Designing a minibinder against an archaeal exosome protein

This site asks a small binder to cover exposed nonpolar side chains while accommodating the acidic and basic groups scattered among them. The target is an exosome protein, possibly a single domain of it, from a Candidatus Bathyarchaeota archaeon.

Target sequence: MKSRIAYVNLSFFAHATEDQEKVLAAARNLFPSGYADKVTFSRSKLNGEYNNPIIFFKAQVREPEIIRSLLLNISSNLPLTDKENLTRHLNLHLDGGNLYLRFDKQEAYRGRFKICMADPIRIHIRFKTSDPKEIRETCREIGLLYEEGIR

Starting binder, 64 residues in three helices and their loops: MSSKEFLRMMAEEEKEAIKKMSPDVLEAEAKQLEEEAKAMKKNLEVKKVLEELVEFYQEQLKKQ

Binder helix 1 lies against target His89, Leu92 and Met117. Helix 2 crosses the strands bearing target Phe13, Phe56, Arg102 and Arg122, and the following loop meets target Asp95. All structures and outcomes here are computed, and none is confirmed by experiment. Each variant is made from the current lead, the best design so far, and compared with it.

1. With Asn43Phe, the predicted hold on the target is far looser than that of the starting design. In the binder's loop, Asn43 hydrogen-bonds to the backbone of target Asn91 and Leu94. A phenyl ring cannot make these bonds, which may be why the variant has no reliable placement on the target.

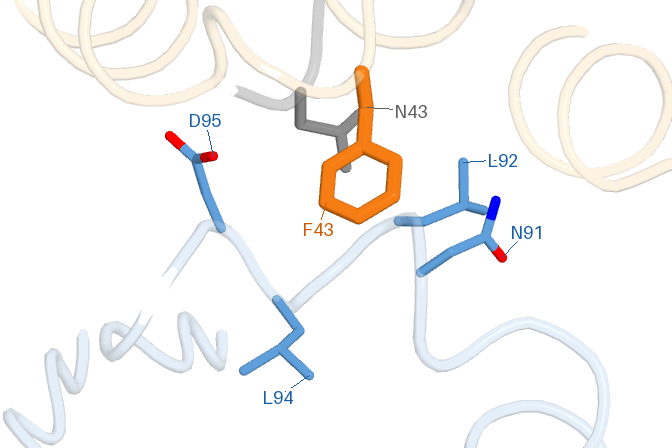
Asn43Phe beside target Asn91, Leu92, Leu94 and Asp95, with the old side chain gray, the new one orange and target residues blue. Only one of the repeated predictions is pictured each time, with dashes for its possible hydrogen bonds; some don't hold up in repeat predictions, and the text doesn't count them.

2. In the variant with Glu27Lys, Gln32Met and Glu45Leu, the modelled interaction is weakened. On helix 2, Glu27 originally meets target Glu49 and Tyr50, and Gln32 rests on target Phe13 and Phe56; Glu45 on helix 3 has no steady partner. The new complex is too uncertain to show which swap is responsible, and the set is dropped.

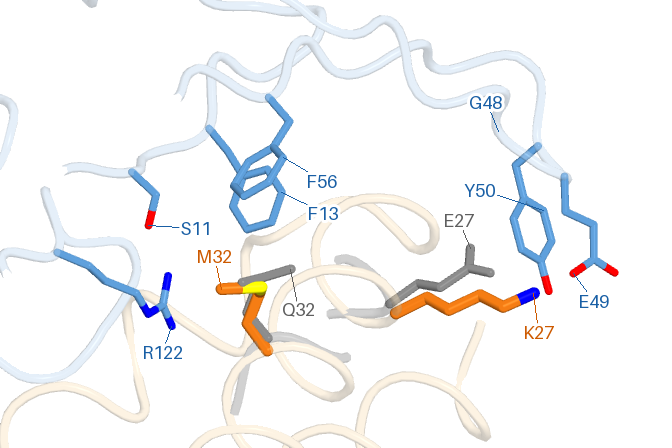
Gln32Met and Glu27Lys with target Phe13, Glu49, Tyr50 and Phe56.

3. With Glu14Gln, Ile18Ala and Gln32Met, predicted binding improves. On helix 1, Gln14 adds a hydrogen bond to the backbone of target Met117, while position 18 stays out of contact. Met32 keeps target Phe13 and Phe56 and also reaches target Arg122. Flexible, nonpolar methionine plausibly suits these aromatic rings, though no swap can take sole credit. This becomes the current lead.

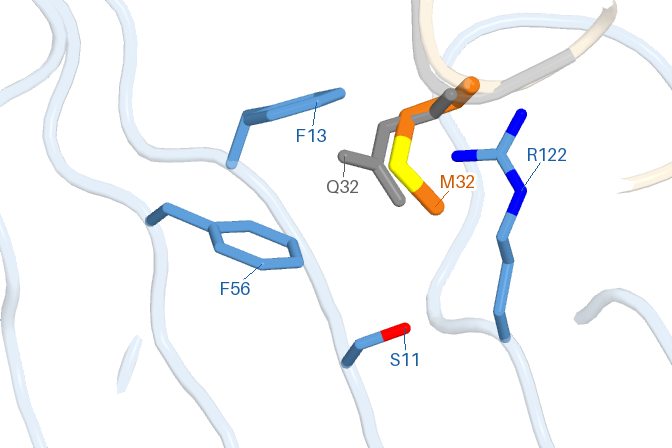
Gln32Met among target Ser11, Phe13, Phe56 and Arg122.

4. Judged against the current lead, the variant with Ser2Tyr, Phe6Ser and Met10Tyr has a far looser predicted hold. Binder Ser2 only grazes target His89, but Phe6 covers target Asn85, His89 and Leu92, and Met10 lies against target Met117. No dependable arrangement emerges afterwards, perhaps because helix 1 loses its fit. The swaps are discarded.

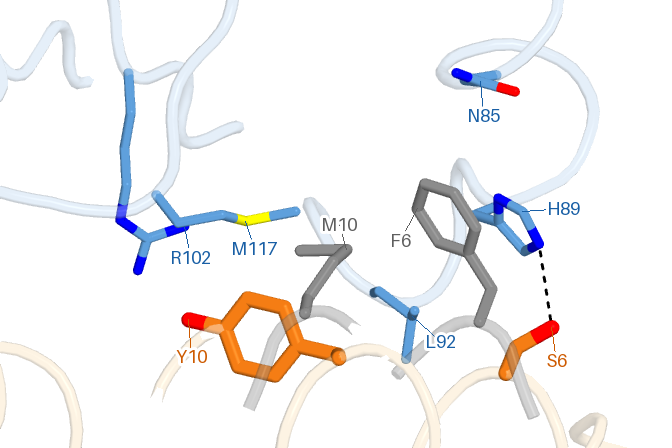
Phe6Ser and Met10Tyr with target Asn85, His89, Leu92 and Met117.

5. In the Asn43Ile variant, the computed interaction is greatly weakened, and the binder's position becomes uncertain. Isoleucine is much closer to asparagine in size than phenylalanine is, yet it too lacks a side chain that can hydrogen-bond to the backbone of target Asn91 and Leu94. The loop therefore seems to depend on the amide, and Asn43 stays.

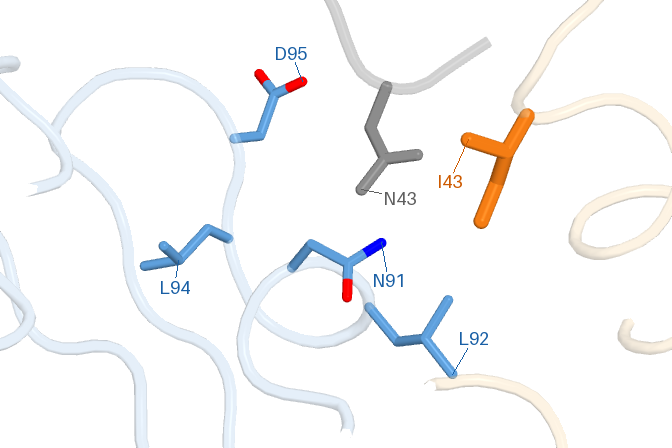
Asn43Ile, laid onto the earlier design's pose, near target Asn91, Leu92, Leu94 and Asp95.

6. With Met10Gln, Glu13Leu and Gln14Glu, all on helix 1, predicted binding suffers. Gln10 still touches target Met117, and Leu13 finds no partner. Glu14 gains a salt bridge to target Arg102 but loses the hydrogen bond to the target Met117 backbone, while binder Asp24 loses its bond to target Asn52. The new charge pair apparently cannot offset the other changes, and the lead stands.

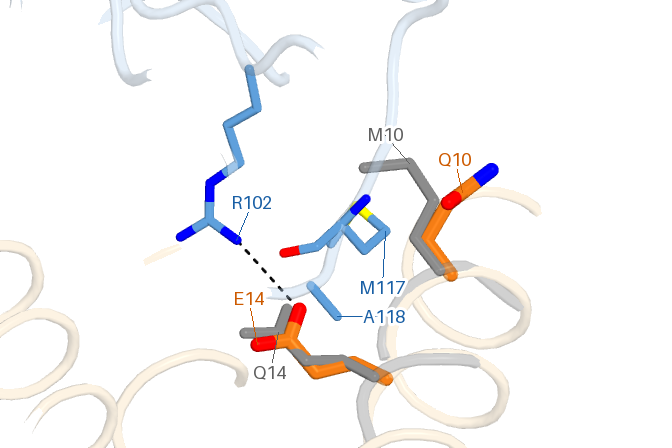
Gln14Glu and Met10Gln beside target Arg102, Met117 and Ala118.

7. Glu27Lys alone gives a firmer predicted hold than the current lead and is carried forward. Glu27 places a negative charge near target Glu49, and lysine turns that repulsion into a salt bridge. This seems to outweigh the loss of nearby contacts with target Tyr50 and Asn52. Since Lys27 and Met32 now coexist, suspicion in variant 2 falls on Glu45Leu, although the backgrounds differ.

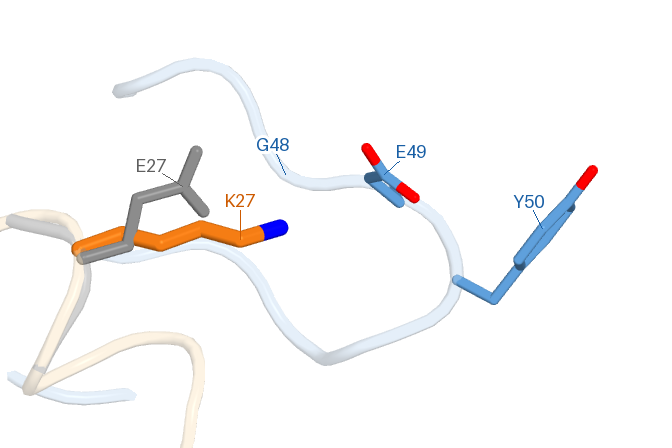
Glu27Lys next to target Gly48, Glu49 and Tyr50.

8. In the Glu51Lys variant, the modelled interaction is preserved at about the same level. Neither side chain at this helix 3 position engages the target, so this charge reversal has no direct partner. Binder Pro23 and Asp24 regain contacts with target Tyr50 and Asn52, without evident benefit. The lead keeps Glu51.

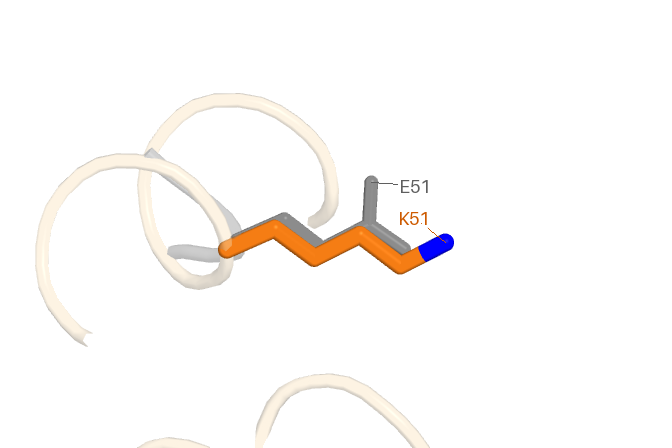
Glu51Lys, with no target residue close enough to draw.

9. With Gln14Val, predicted binding is essentially unaffected. In this comparison both side chains simply rest against target Met117, and the glutamine's hydrogen bond does not appear. That bond may be marginal, with packing enough to fill the role. Gln14 remains in the lead.

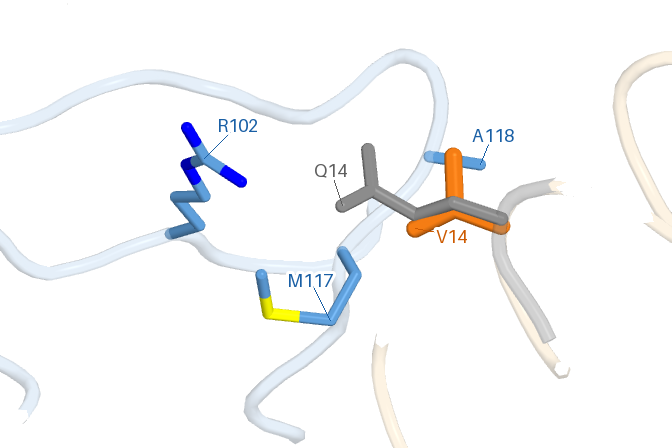
Gln14Val near target Arg102, Met117 and Ala118.

10. Against the current lead, the Glu13Gln variant is expected to hold the target more firmly. Glu13 on helix 1 only brushes target Met117, and Gln13 has no steady contact here, so the contacts do not explain the gain. The swap removes a negative charge with little change in shape, and it joins the lead.

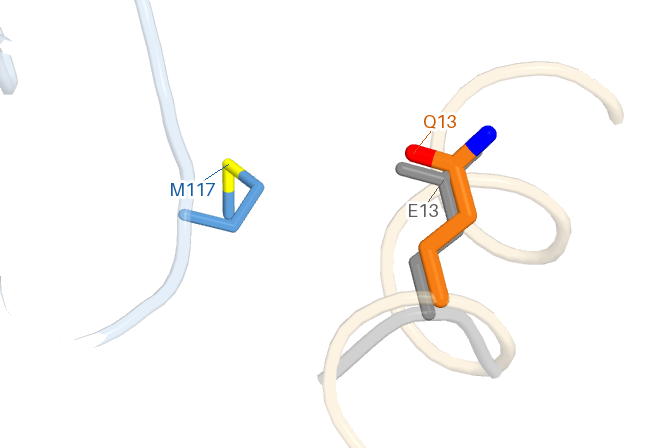
Glu13Gln with target Met117.

11. In the variant with Phe6Ser, Leu33Asp and Glu36Phe, the predicted interaction is greatly weakened, leaving no trustworthy complex. Phenylalanine cannot replace the salt bridges from Glu36 on helix 2 to target Arg102 and Arg122. Leu33, which skims those arginines, becomes a poorer helix former, and position 6 loses the ring that meets target Asn85 and His89. Phe6Ser also appears in variant 4, but neither case isolates it. None of these swaps is kept.

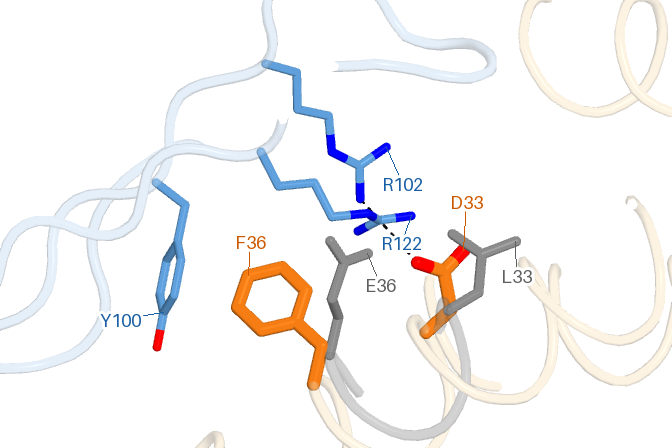
Glu36Phe and Leu33Asp beside target Tyr100, Arg102 and Arg122.

12. With Met1Val, Phe6Leu and Val25Phe, computed binding is about unchanged, and the lead stands. Binder position 1 remains peripheral, while Leu6 rests on target His89 and Leu92, suggesting that a ring is not required there. On helix 2, Phe25 extends beyond target His15 to target Phe13 and Asp119, as binder Glu29 loses its contact with target Phe13. Gains and losses may cancel.

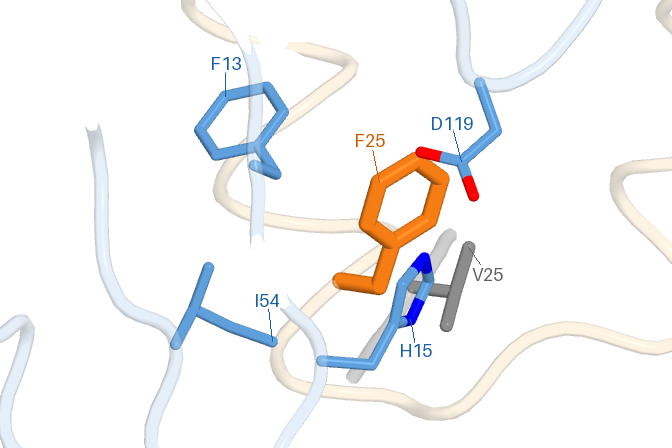
Val25Phe among target Phe13, His15, Ile54 and Asp119.

13. Glu51Lys, now made in the lead containing Gln13, gives a predicted hold that is neither firmer nor looser. Again, neither charge on this part of helix 3 finds a target partner, which probably explains the indifference. The swap is left out.

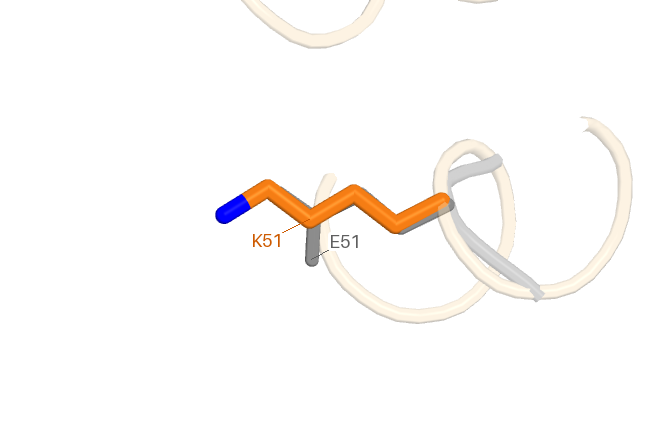
Glu51Lys on the binder, with no target residue near enough to show.

14. In the variant with Met1Leu, Gln14Trp and Val25Gln, the modelled interaction is roughly preserved. Trp14 keeps the hydrogen bond to the target Met117 backbone and spreads onto target Arg102 and Ala118. Leu1 still grazes target His89 and Gln25 still meets target His15, while binder Glu36 loses its packing against target Arg122. The larger footprint at position 14 brings no net gain in this combination, so the lead is retained.

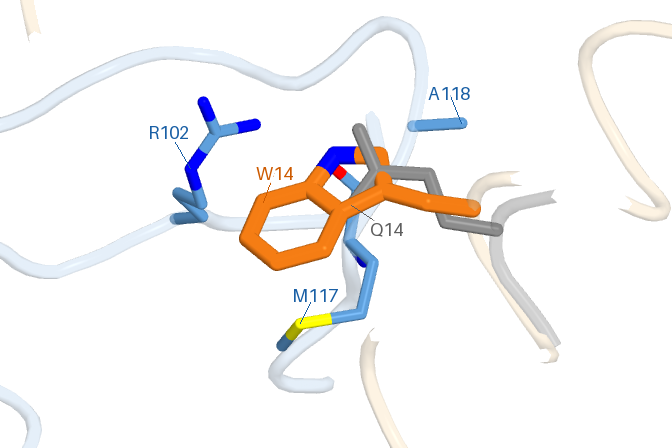
Gln14Trp beside target Arg102, Met117 and Ala118.

15. With Met1Gln, Lys27Glu and Met32Pro, predicted binding suffers severely. Pro32 keeps target Phe13 but loses target Phe56 and Arg122, and proline, lacking a backbone NH, probably disturbs helix 2. Glu27 returns a negative charge to the vicinity of target Glu49, though Lys27 shows no steady contact in this comparison. Gln1 has no partner, and binder Gln14 loses its bond to the target Met117 backbone. The variant is set aside.

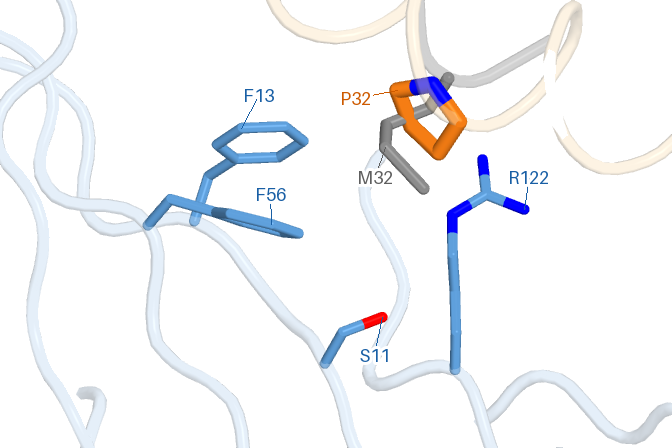
Met32Pro with target Ser11, Phe13, Phe56 and Arg122.

16. Compared with the current lead, the variant with Gln14Glu, Ala30Gly and Met32Ala has a looser predicted hold and is not kept. Ala32 reaches only target Phe13, and Glu14 again trades the bond to target Met117 for a salt bridge to target Arg102. Gly30 makes no contact but may destabilize helix 2. Because alanine suits a helix, any cost at position 32 more likely reflects lost packing.

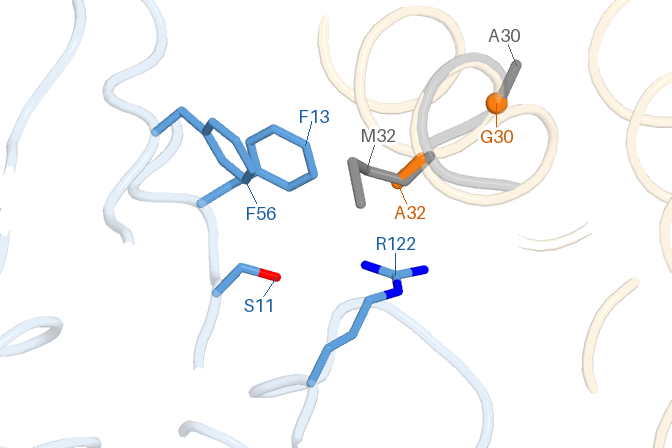
Met32Ala and Ala30Gly, shown with target Phe13, Phe56 and Arg122.

17. With Ser3Lys, Phe6Arg and Glu29His, predicted binding improves, and the swaps are carried forward together. On helix 2, His29 gives up a salt bridge to target Arg122, but removes a like charge beside target Asp119 and hydrogen-bonds to that residue and target His15. Lys3 keeps target Leu92 while losing serine's bonds to target His89 and Asn91. Arg6 lies along target Asn85, His89 and Leu92, its long chain apparently standing in for the ring. Elsewhere, binder Met1, Gln13 and Val25 gain contacts with target His89, Met117 and Ile54 respectively, and binder Gln14 loses its hydrogen bond. Relief of repulsion is a plausible contributor, but it is not isolated.

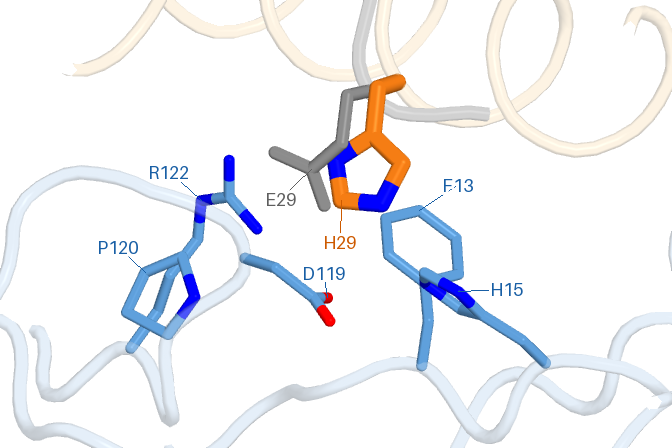
Glu29His among target Phe13, His15, Asp119 and Arg122.

The best design overall is variant 17, predicted to bind far better than the start and modelled with a confident interface. It carries Ser3Lys, Phe6Arg, Glu13Gln, Glu14Gln, Ile18Ala, Glu27Lys, Glu29His and Gln32Met.

Final sequence: MSKKERLRMMAEQQKEAAKKMSPDVLKAHAKMLEEEAKAMKKNLEVKKVLEELVEFYQEQLKKQ

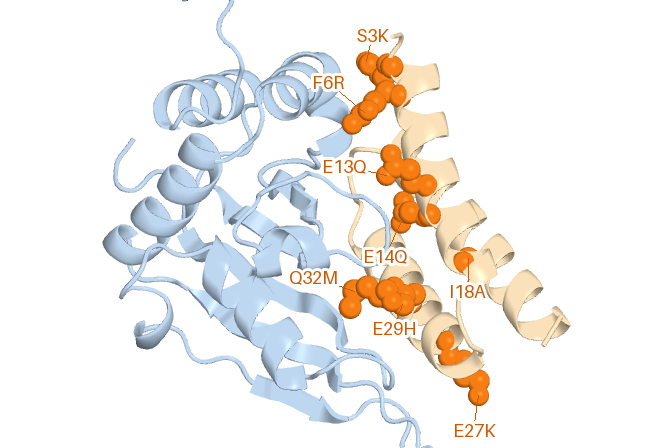
The final complex, with the target pale blue, the binder pale orange and side chains that differ from the start as orange spheres.

The predictions favor a binder anchored by a polar loop, with Asn43 bonding to the backbone of target Asn91 and Leu94, and the backbone of binder residues 41 to 43 bonding to target Asp95. On helix 2, they favor a long nonpolar side chain at position 32 over target Phe13 and Phe56, surrounded by residues matched to the local charges: lysine at 27 near target Glu49, a hydrogen-bonding histidine at 29 beside target Asp119, and glutamate at 36 against target Arg102 and Arg122. Of these helix 2 preferences, only Lys27 rests on a single swap.

On helix 1, the predictions favor a side chain at position 6 large enough to lie against target His89 and Leu92, neutral glutamine over glutamate at 13, and uncharged residues at 10 and 14 against target Met117. Binder positions 1, 25 and 51 appear tolerant. The clearest thing to avoid is a hydrophobic replacement for Asn43. The combined swaps also argue, less directly, against serine at 6, glutamate at 14, loss of the acid at 36, a short side chain at 32, and proline or glycine within helix 2.